Client: What is the starting design, and how does it sit on its target?

Consultant: It is a nanobody against a DUF3168 domain-containing protein, possibly a single domain of it.

Target: MDPQQEIFTELRARLLRLFPNSVYDGALPDASTPYPFLYLGESTADDDANKSAVFGEVTQSVHVWMADVKKRGTLSSMMLDVKKVARAINRTKNFQWQVSGIHQTILPDKTTKTPLLHGVVEMTFSFS

Starting nanobody: EVQLVESGGGLVQAGGSLRLSCVASGITVSTSLLAWYRQPPGNERDWVATIVLSFTLYADSVKGRFTVSRDNAKNTLYLQMNSLEPEDTATYYCWDLESDIWGQGTLVTVSS

Predicted starting complex, target first:
Amino acid sequence: MDPQQEIFTELRARLLRLFPNSVYDGALPDASTPYPFLYLGESTADDDANKSAVFGEVTQSVHVWMADVKKRGTLSSMMLDVKKVARAINRTKNFQWQVSGIHQTILPDKTTKTPLLHGVVEMTFSFS
Amino acid sequence: EVQLVESGGGLVQAGGSLRLSCVASGITVSTSLLAWYRQPPGNERDWVATIVLSFTLYADSVKGRFTVSRDNAKNTLYLQMNSLEPEDTATYYCWDLESDIWGQGTLVTVSS
């Protein structure tokens, strides 16, 4: 049983059902890919064993890129959509889940020919 | 308990219009992340449209012809379908993100 894989798979499936052509993982999509898009990024897992029954946490990032730097409000709203997706996940095949923390950042991204807005939503999921 | 009930399907000639309804209970449509899907006969479910907090998205095949809206007073999601084509023939489903519940579907048949 792999909680890190289960939450990744469920999060990805729900995001794809909302945004069928705009969710990526693994390799970043090529330069012709339309904005905005979502990317499931870094994931870490930590065990938290104690007498009370919570048995670990998985942190999963979701990135959002937006081509128009003037659309900060739209980017922020998409990040809210991602958080709502995460908070809706209460159970996967083998585990119960609760979001225990979210950290988010908005950055300008000048690594491309055209400047982008880059949102990062880091979500911590507690499992038992 | 969450329930979604689609209605408004039927037989319509090409070029015609229909409005589908998805009446919800157990969720608040005005703040929900919702989608319309359709399943053509003998095929997999295809995405039609998504309504999220800040905007609506449409599949390329329906852009400019279909419109999604919410009626908060009736807790209902609508799909207005105009300029219908035979290729739009399908069972139409609504889906709610938070509950991960699908409705039972409503059949739309577009004849030439």
């Amino acid at each position: 049983m792999d909680p890190q894989q289960e939450i990744f798979t469920e999060l990805r499936a729900r995001l794809l059902r909302l945004f069928p052509n705009s969710v990526y993982d693994g390799a970043l999509p090529d330069a012709s890919t339309p904005y905005p898009f979502l990317y499931l990024g870094e994931s870490t897992a930590d065990d938290d064993a104690n007498k009370s029954a919570v048995f670990g946490e998985v942190t999963q990032s979701v990135h959002v890129w937006m081509a128009d730097v003037k659309k900060r409000g739209t980017l922020s709203s998409m990040m809210l959509d991602v958080k709502k997706v995460a908070r809706a996940i209460n159970r996967t095949k083998n585990f119960q889940w609760q979001v225990s923390g979210i950290h988010q950042t908005i950055l300008p991204d000048k690594t491309t020919k055209t400047p982008l807005l880059h949102g990062v939503v880091e979500m911590t999921f507690s499992f038992s | 308990e969450v329930q979604l009930v689609e209605s408004g399907g039927g037989l319509v000639q090409a070029g015609g219009s229909l409005r589908l309804s998805c009446v919800a209970s157990g969720i608040t449509v005005s703040t929900s992340l919702l989608a319309w899907y359709r399943q053509p006969p003998g095929n997999e479910r295809d995405w039609v449209a998504t309504i999220v907090l800040s905007f609506t998205l449409y599949a390329d095949s329906v852009k400019g012809r279909f419109t999604v809206s919410r009626d908060n007073a009736k807790n209902t999601l609508y799909l207005q379908m105009n300029s219908l084509e035979p290729e739009d023939t399908a069972t139409y489903y609504c889906w709610d993100l938070e509950s991960d519940i699908w409705g039972q579907g409503t059949l739309v048949t577009v004849s030439s």

All structures and outcomes here come from a prediction model, and real binding may differ. Numbering runs sequentially along each chain, without an antibody scheme.

The nanobody covers a helical patch and an adjoining loop. CDR1 meets target L18, D81 and K84, while CDR2 reaches L18, F19, S77, M78 and D81. CDR3 lies against target R14, R17, L18 and V85. The framework joins in, with Y37 and W102 on target R17 and W47 on target P20.

Client: What does the first round, D100E in CDR3, do?

Consultant: It is predicted to impair binding. The aspartate forms a salt bridge with target R17, close to the like-charged E10. The longer glutamate keeps both relationships and adds packing and a salt bridge with target R14, so the contacts don't explain the setback. We keep D100.

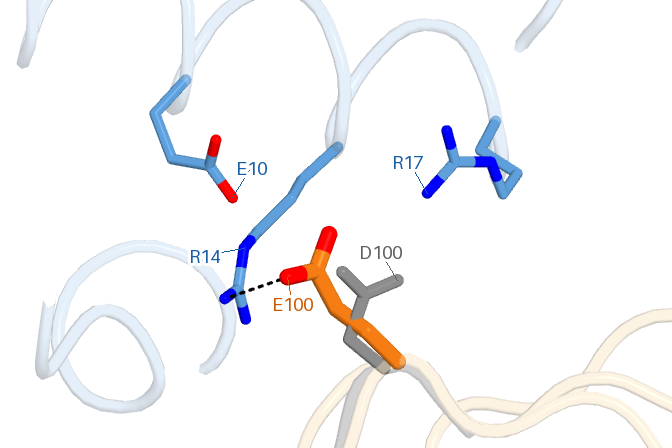
D100E beside target E10, R14 and R17, with the old side chain gray, the new one orange and target residues blue. Throughout, dashed lines are the polar contacts of just the one model drawn; the text follows the consensus of the predictions, so the two can differ.

Client: And L97Q, in the same loop?

Consultant: This edit is predicted to improve binding. Glutamine keeps leucine's packing on target L18 and V85 and its backbone hydrogen bond to R14, but no longer packs on R14. A modest, polar side chain may suit this border between greasy and charged surface. The working design now carries Q97.

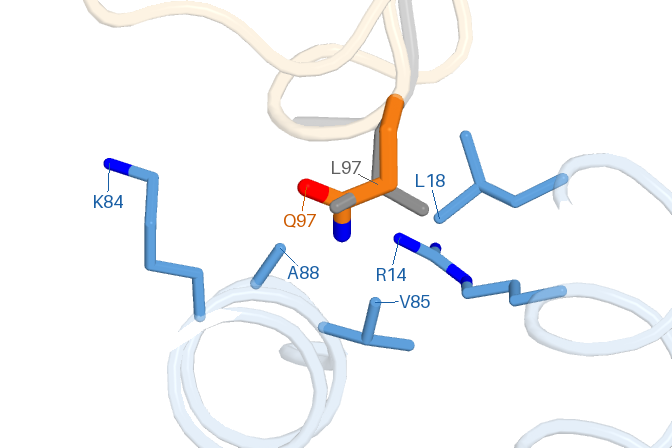
L97Q with target R14, L18, K84, V85 and A88.

Client: What about L34F in CDR1?

Consultant: Binding is predicted to improve. Either residue only grazes target L18, so the effect is probably indirect. Binder L53 gains packing on target K84, and binder D100 on R14. Binder Q97 trades its bond to target R14 for one to the backbone of K84, while binder E98 leaves A88. F34 joins the working design.

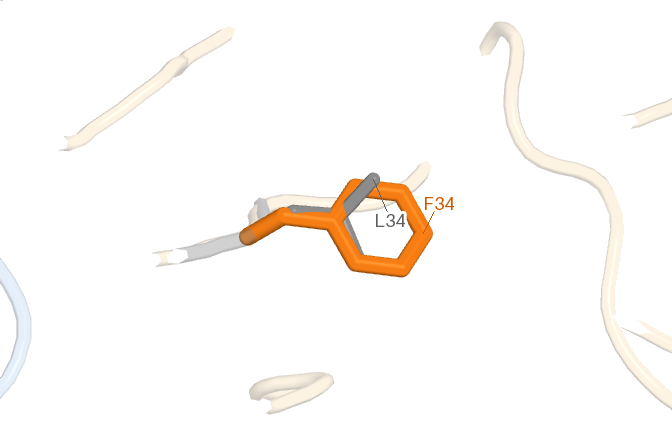
L34F, with no target residue close enough to draw.

Client: How does T31D, also in CDR1, fare?

Consultant: Predicted binding is essentially unchanged. The hydrogen bond to target K84 comes from this position's backbone, which aspartate supplies just as threonine does. T31 stays.

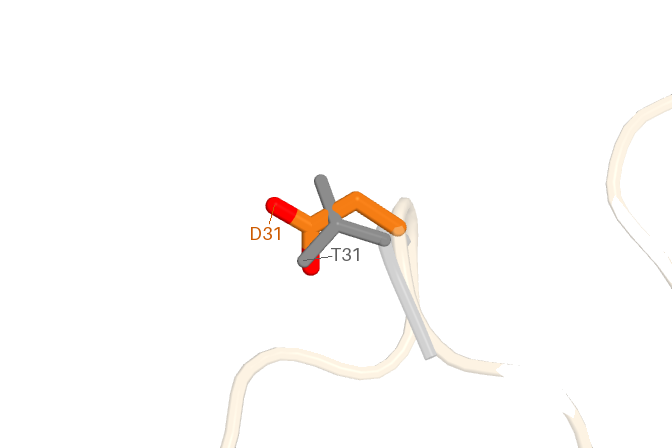
T31D, with no target residue within drawing range.

Client: And L33A, just along that loop?

Consultant: It is predicted to impair binding. Leucine spans target L18, D81 and K84, whereas alanine reaches only L18. Even charged residues offer carbon stems to pack against, and trimming the side chain probably leaves a gap there. We retain L33.

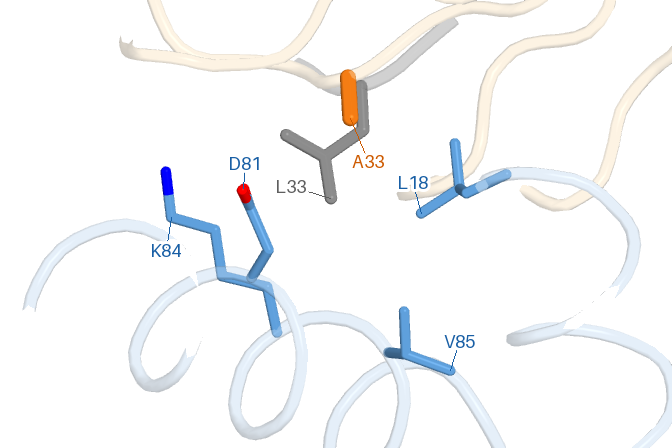
L33A with target L18, D81, K84 and V85.

Client: What happens with F55Y in CDR2?

Consultant: The prediction is for little change in binding. Both rings rest on target F19 and M78, and the added hydroxyl finds no new partner. The working design keeps F55.

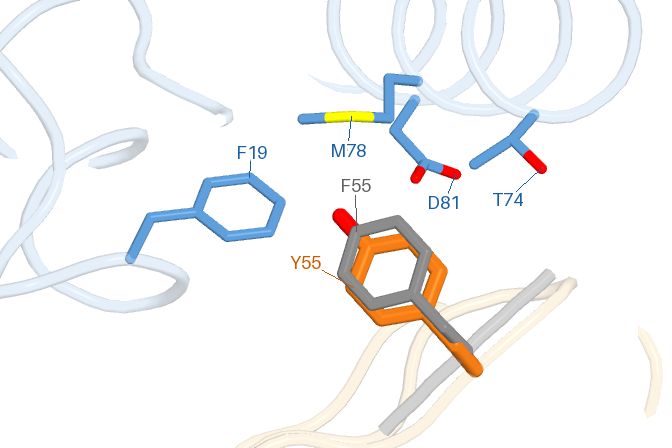
F55Y with target F19, T74, M78 and D81.

Client: What does W95N do in CDR3?

Consultant: It is predicted to impair binding severely. Tryptophan lays its broad ring against target R17 and L18, and with asparagine the nanobody has no reliable placement. A small amide presumably cannot replace that surface, so W95 remains.

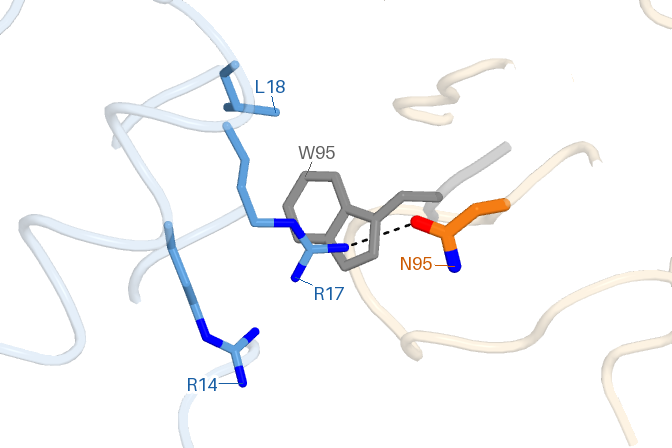
W95N with target R14, R17 and L18.

Client: How about V52N in CDR2?

Consultant: Predicted binding stays about level. Valine packs on target F19 and D81, while asparagine gives up F19 and hydrogen bonds to S77 and D81. Binder Q97 gains packing on target K84, but binder L53 loses L80 and K84, and binder F55 loses F19. The gains and losses may cancel, and V52 stays.

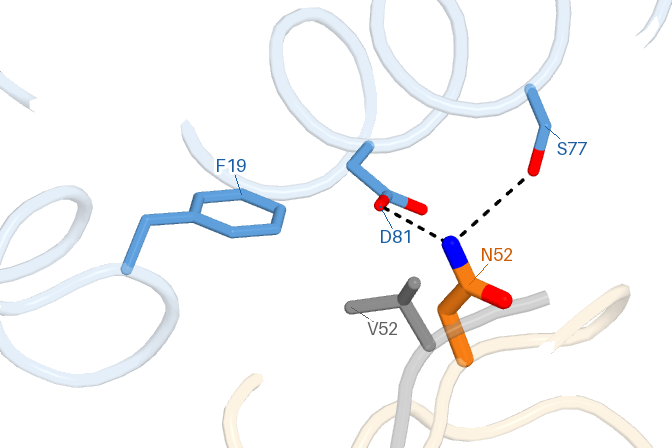
V52N with target F19, S77 and D81.

Client: And S54D in CDR2 together with D100E?

Consultant: The pair is predicted to impair binding greatly. Beforehand, serine hydrogen bonds to target S77 and aspartate pairs with R14 and R17; afterwards, no pose is dependable. An acid at 54 might be repelled by target D81, but D100E was already unfavorable alone, so the blame can't be apportioned. Neither is kept.

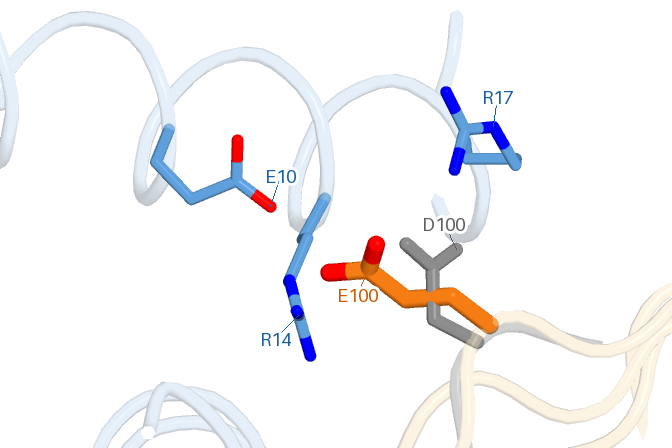
D100E near target E10, R14 and R17, with the variant overlaid on the earlier design's pose.

Client: What does V52L do?

Consultant: It leaves predicted binding much the same. Leucine touches target F19 and D81 as valine does, while binder F55 slips off F19. The extra carbon seems to buy nothing, so we stay with valine.

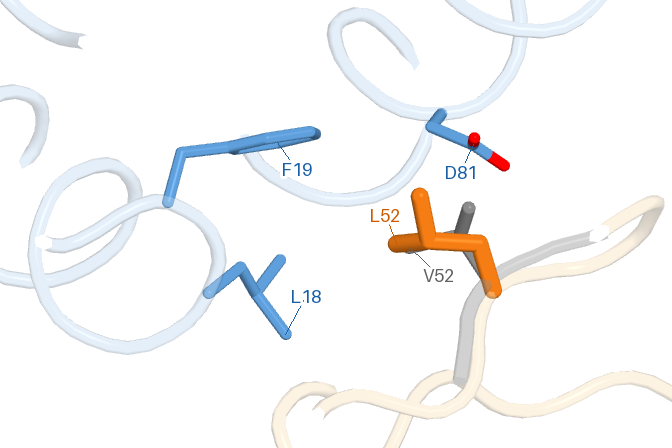
V52L with target L18, F19 and D81.

Client: And Q97Y, back in CDR3?

Consultant: Binding is predicted to be sharply impaired. Glutamine packs on target V85 and bonds to the backbone of K84. Tyrosine touches more, packing on target R14, L18, V85 and A88 and hydrogen bonding to R14 and the backbone of V85.

However, binder L33 loses target D81, binder Y37 loses its packing on R17, and binder S54 loses its bond to S77. The bulky ring may gain its contacts by unseating the rest of the nanobody. Q97 stays.

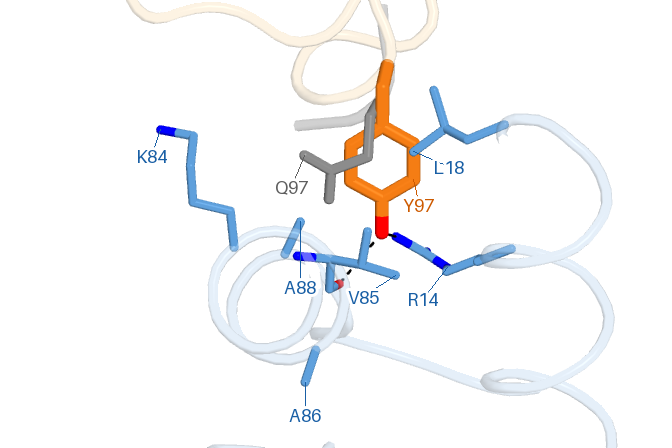
Q97Y with target R14, L18, K84, V85 and A88.

Client: What about L33K with L53N, across CDR1 and CDR2?

Consultant: Together they are predicted to impair binding severely. L33 packs on target L18, D81 and K84, and L53 on L80 and K84, but the variant has no trustworthy pose. Lost hydrophobic packing could be responsible, as could a lysine beside target K84. The effects can't be separated, and both leucines remain.

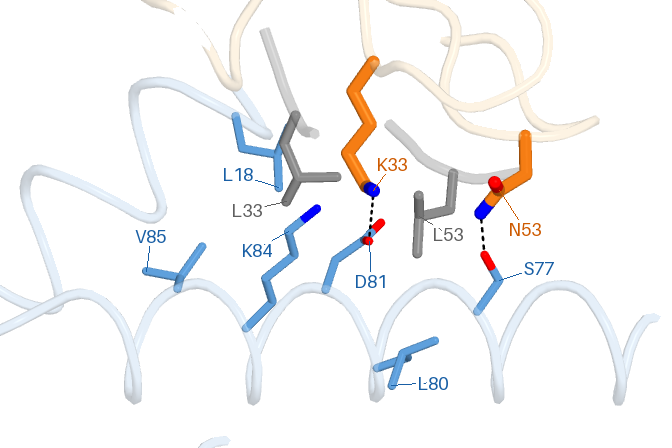
L33K and L53N with target L18, L80, D81 and K84.

Client: How does T50D in CDR2 turn out?

Consultant: It is predicted to impair binding heavily. Threonine packs on target L18 and hydrogen bonds to its backbone. With aspartate, the complex has no convincing arrangement, plausibly because a charge is costly to bury beside leucine and a backbone carbonyl. We keep T50.

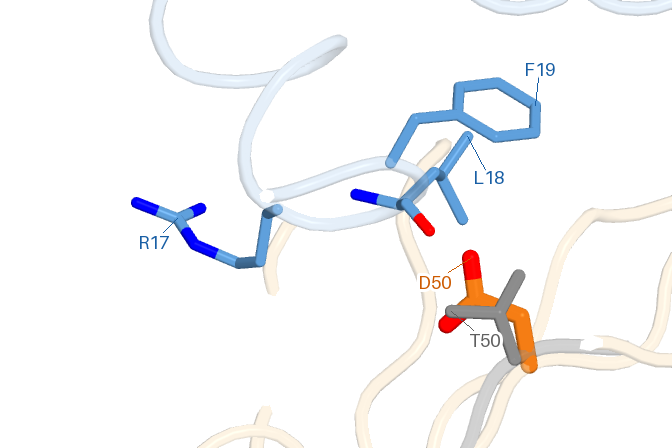
T50D near target R17, L18 and F19, with the variant laid onto the earlier design's pose.

Client: And L53W combined with Q97D?

Consultant: Here binding is predicted to be greatly impaired. Leucine lies on target L80 and K84, and glutamine engages K84 and V85, whereas the variant's position is uncertain. Bulk at 53, charge at 97 or both could be the cause. Neither edit goes forward.

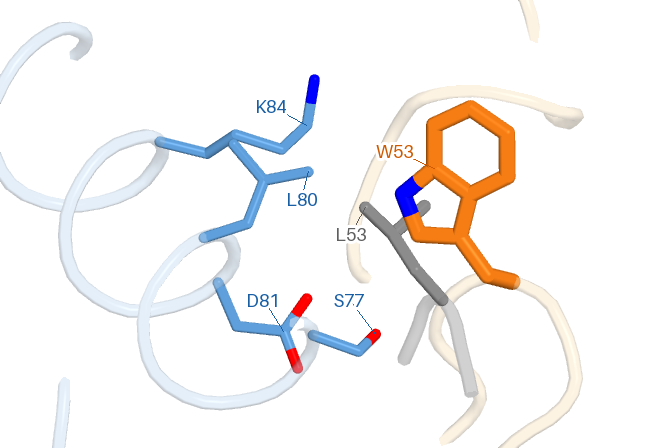
L53W near target S77, L80, D81 and K84, with the variant superimposed on the earlier design's pose.

Client: What does W95D do?

Consultant: It is predicted to impair binding drastically. Aspartate makes a salt bridge with target R17 but gives up tryptophan's packing on R17 and L18. Binder Y37 and D100 also lose packing on target R17 and R14 respectively, and binder Q97 loses its bond to K84. As with asparagine, the missing ring seems the likely problem, and a charge pair doesn't compensate. W95 stays.

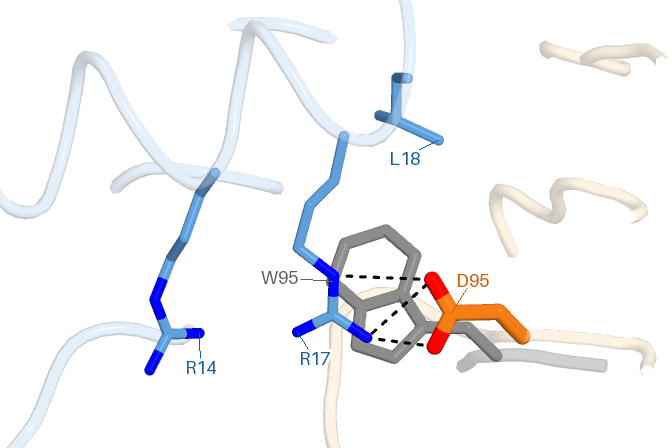
W95D with target R14, R17 and L18.

Client: What about D100V?

Consultant: This edit is predicted to impair binding. Valine still packs on target R14 and removes the like charge near E10, but forfeits the salt bridges to R14 and R17. Binder L53 leaves target L80, and binder Q97 switches its bond from K84 to R14. Since glutamate also fared worse, aspartate's charge and short reach may both matter. We retain it.

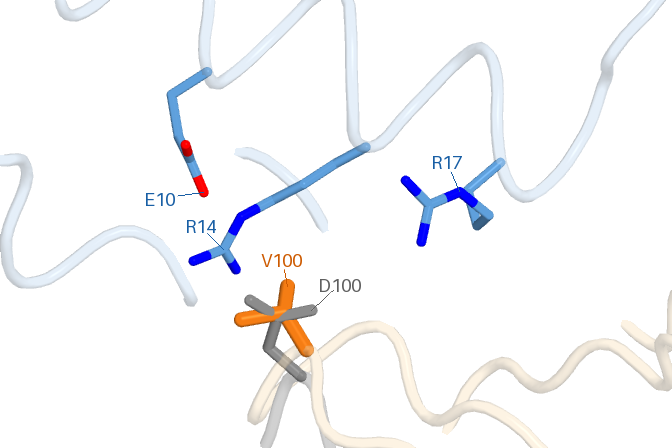
D100V with target E10, R14 and R17.

Client: And T31Q?

Consultant: No appreciable change in binding is predicted. The backbone bond to target K84 persists, as it does with aspartate, suggesting that the side chain matters little. T31 is kept.

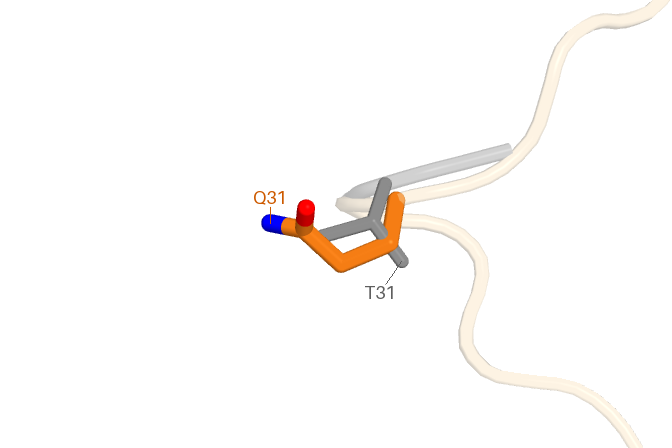
T31Q, with no target residue near enough to show.

Client: How does F55I fare?

Consultant: Predicted binding holds roughly steady. The ring's packing on target F19 and M78 gives way to glancing contact with those residues, P36 and T74. Binder V52 gains target L18, and binder S54 packs on S77 and M78 in place of its hydrogen bond. Binder Q97 loses its bond to target K84, and binder D100 its packing on R14. The ring appears dispensable, but F55 stays.

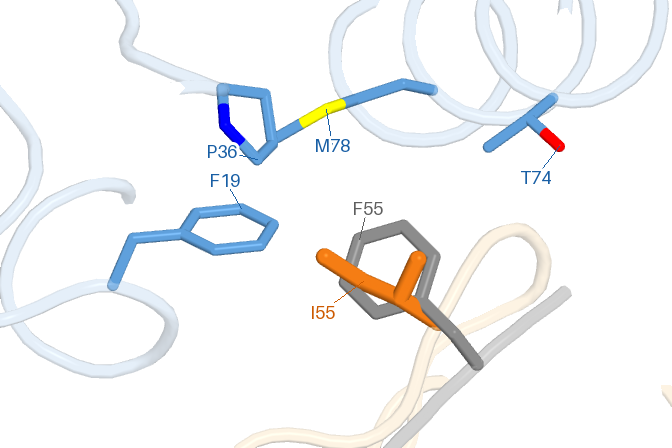
F55I with target F19, P36, T74 and M78.

Client: And L53Y together with F55G?

Consultant: The pair is predicted to improve binding. Tyrosine keeps leucine's packing on target L80 and K84, adds D81, and bonds to D81 through its own backbone. Glycine gives up target F19 and M78 and makes no lasting contact.

Binder V52 gains target L18, and binder S54 packs on S77 and M78, though the S54 bond to S77 and the Q97 bond to K84 go. Glycine may let the loop settle while tyrosine covers more of the helix, but neither edit is tested alone. Both enter the working design.

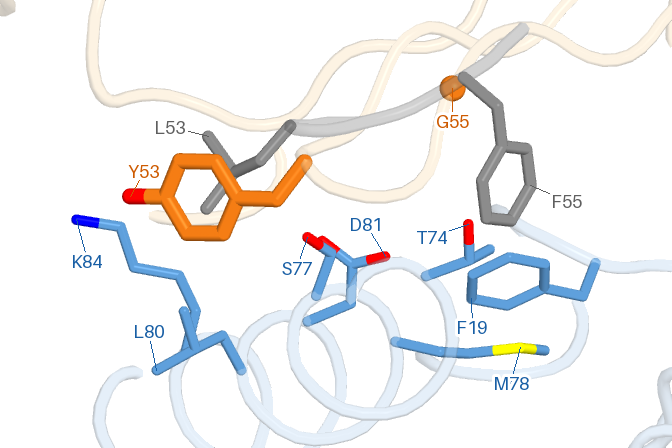
L53Y and F55G with target F19, S77, M78, L80, D81 and K84.

Client: Which design comes out best overall?

Consultant: That one, carrying L34F, L53Y, F55G and L97Q. It is predicted to bind far better than the start, with a confidently modelled interface.

Final nanobody: EVQLVESGGGLVQAGGSLRLSCVASGITVSTSLFAWYRQPPGNERDWVATIVYSGTLYADSVKGRFTVSRDNAKNTLYLQMNSLEPEDTATYYCWDQESDIWGQGTLVTVSS

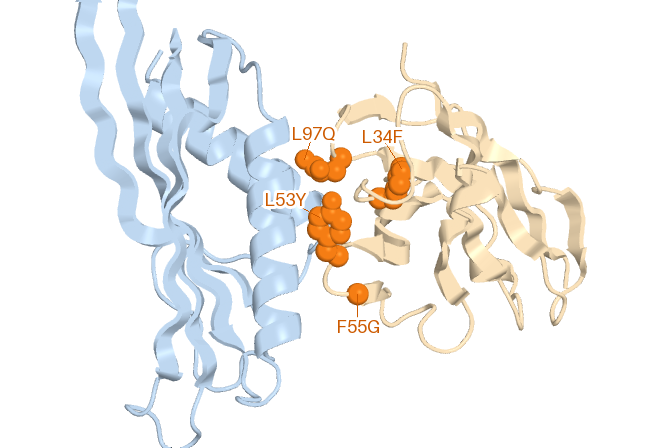
The whole final complex, with the target pale blue, the binder pale orange and side chains that differ from the start as orange spheres.

Client: So what does this target want from a binder?

Consultant: The predictions favor close, uncharged packing around target L18. On the binder, that means the broad ring of W95, a hydrophobic side chain with L33's reach, and the small hydrogen-bonding T50. Binder Y37 and W102 also pack on target R17, while W47 and L57 cover target P20 and F19.

Around that core, they favor a short acid at binder 100 facing target R14 and R17, glutamine at 97 against L18 and V85, and phenylalanine at 34, probably as support. Binder Y53 with G55 suits the helix bearing target L80, D81 and K84. In that arrangement, binder S54 hydrogen bonds to target D81 and binder E98 forms a salt bridge with K84. Binder positions 31, 52 and 55 tolerate the single edits tried.

The predictions argue against shrinking binder 33 or 95, putting an acid at 50, crowding 97 with tyrosine, or exchanging D100 for glutamate or valine. They also warn against trading broad packing for one new salt bridge or hydrogen bond.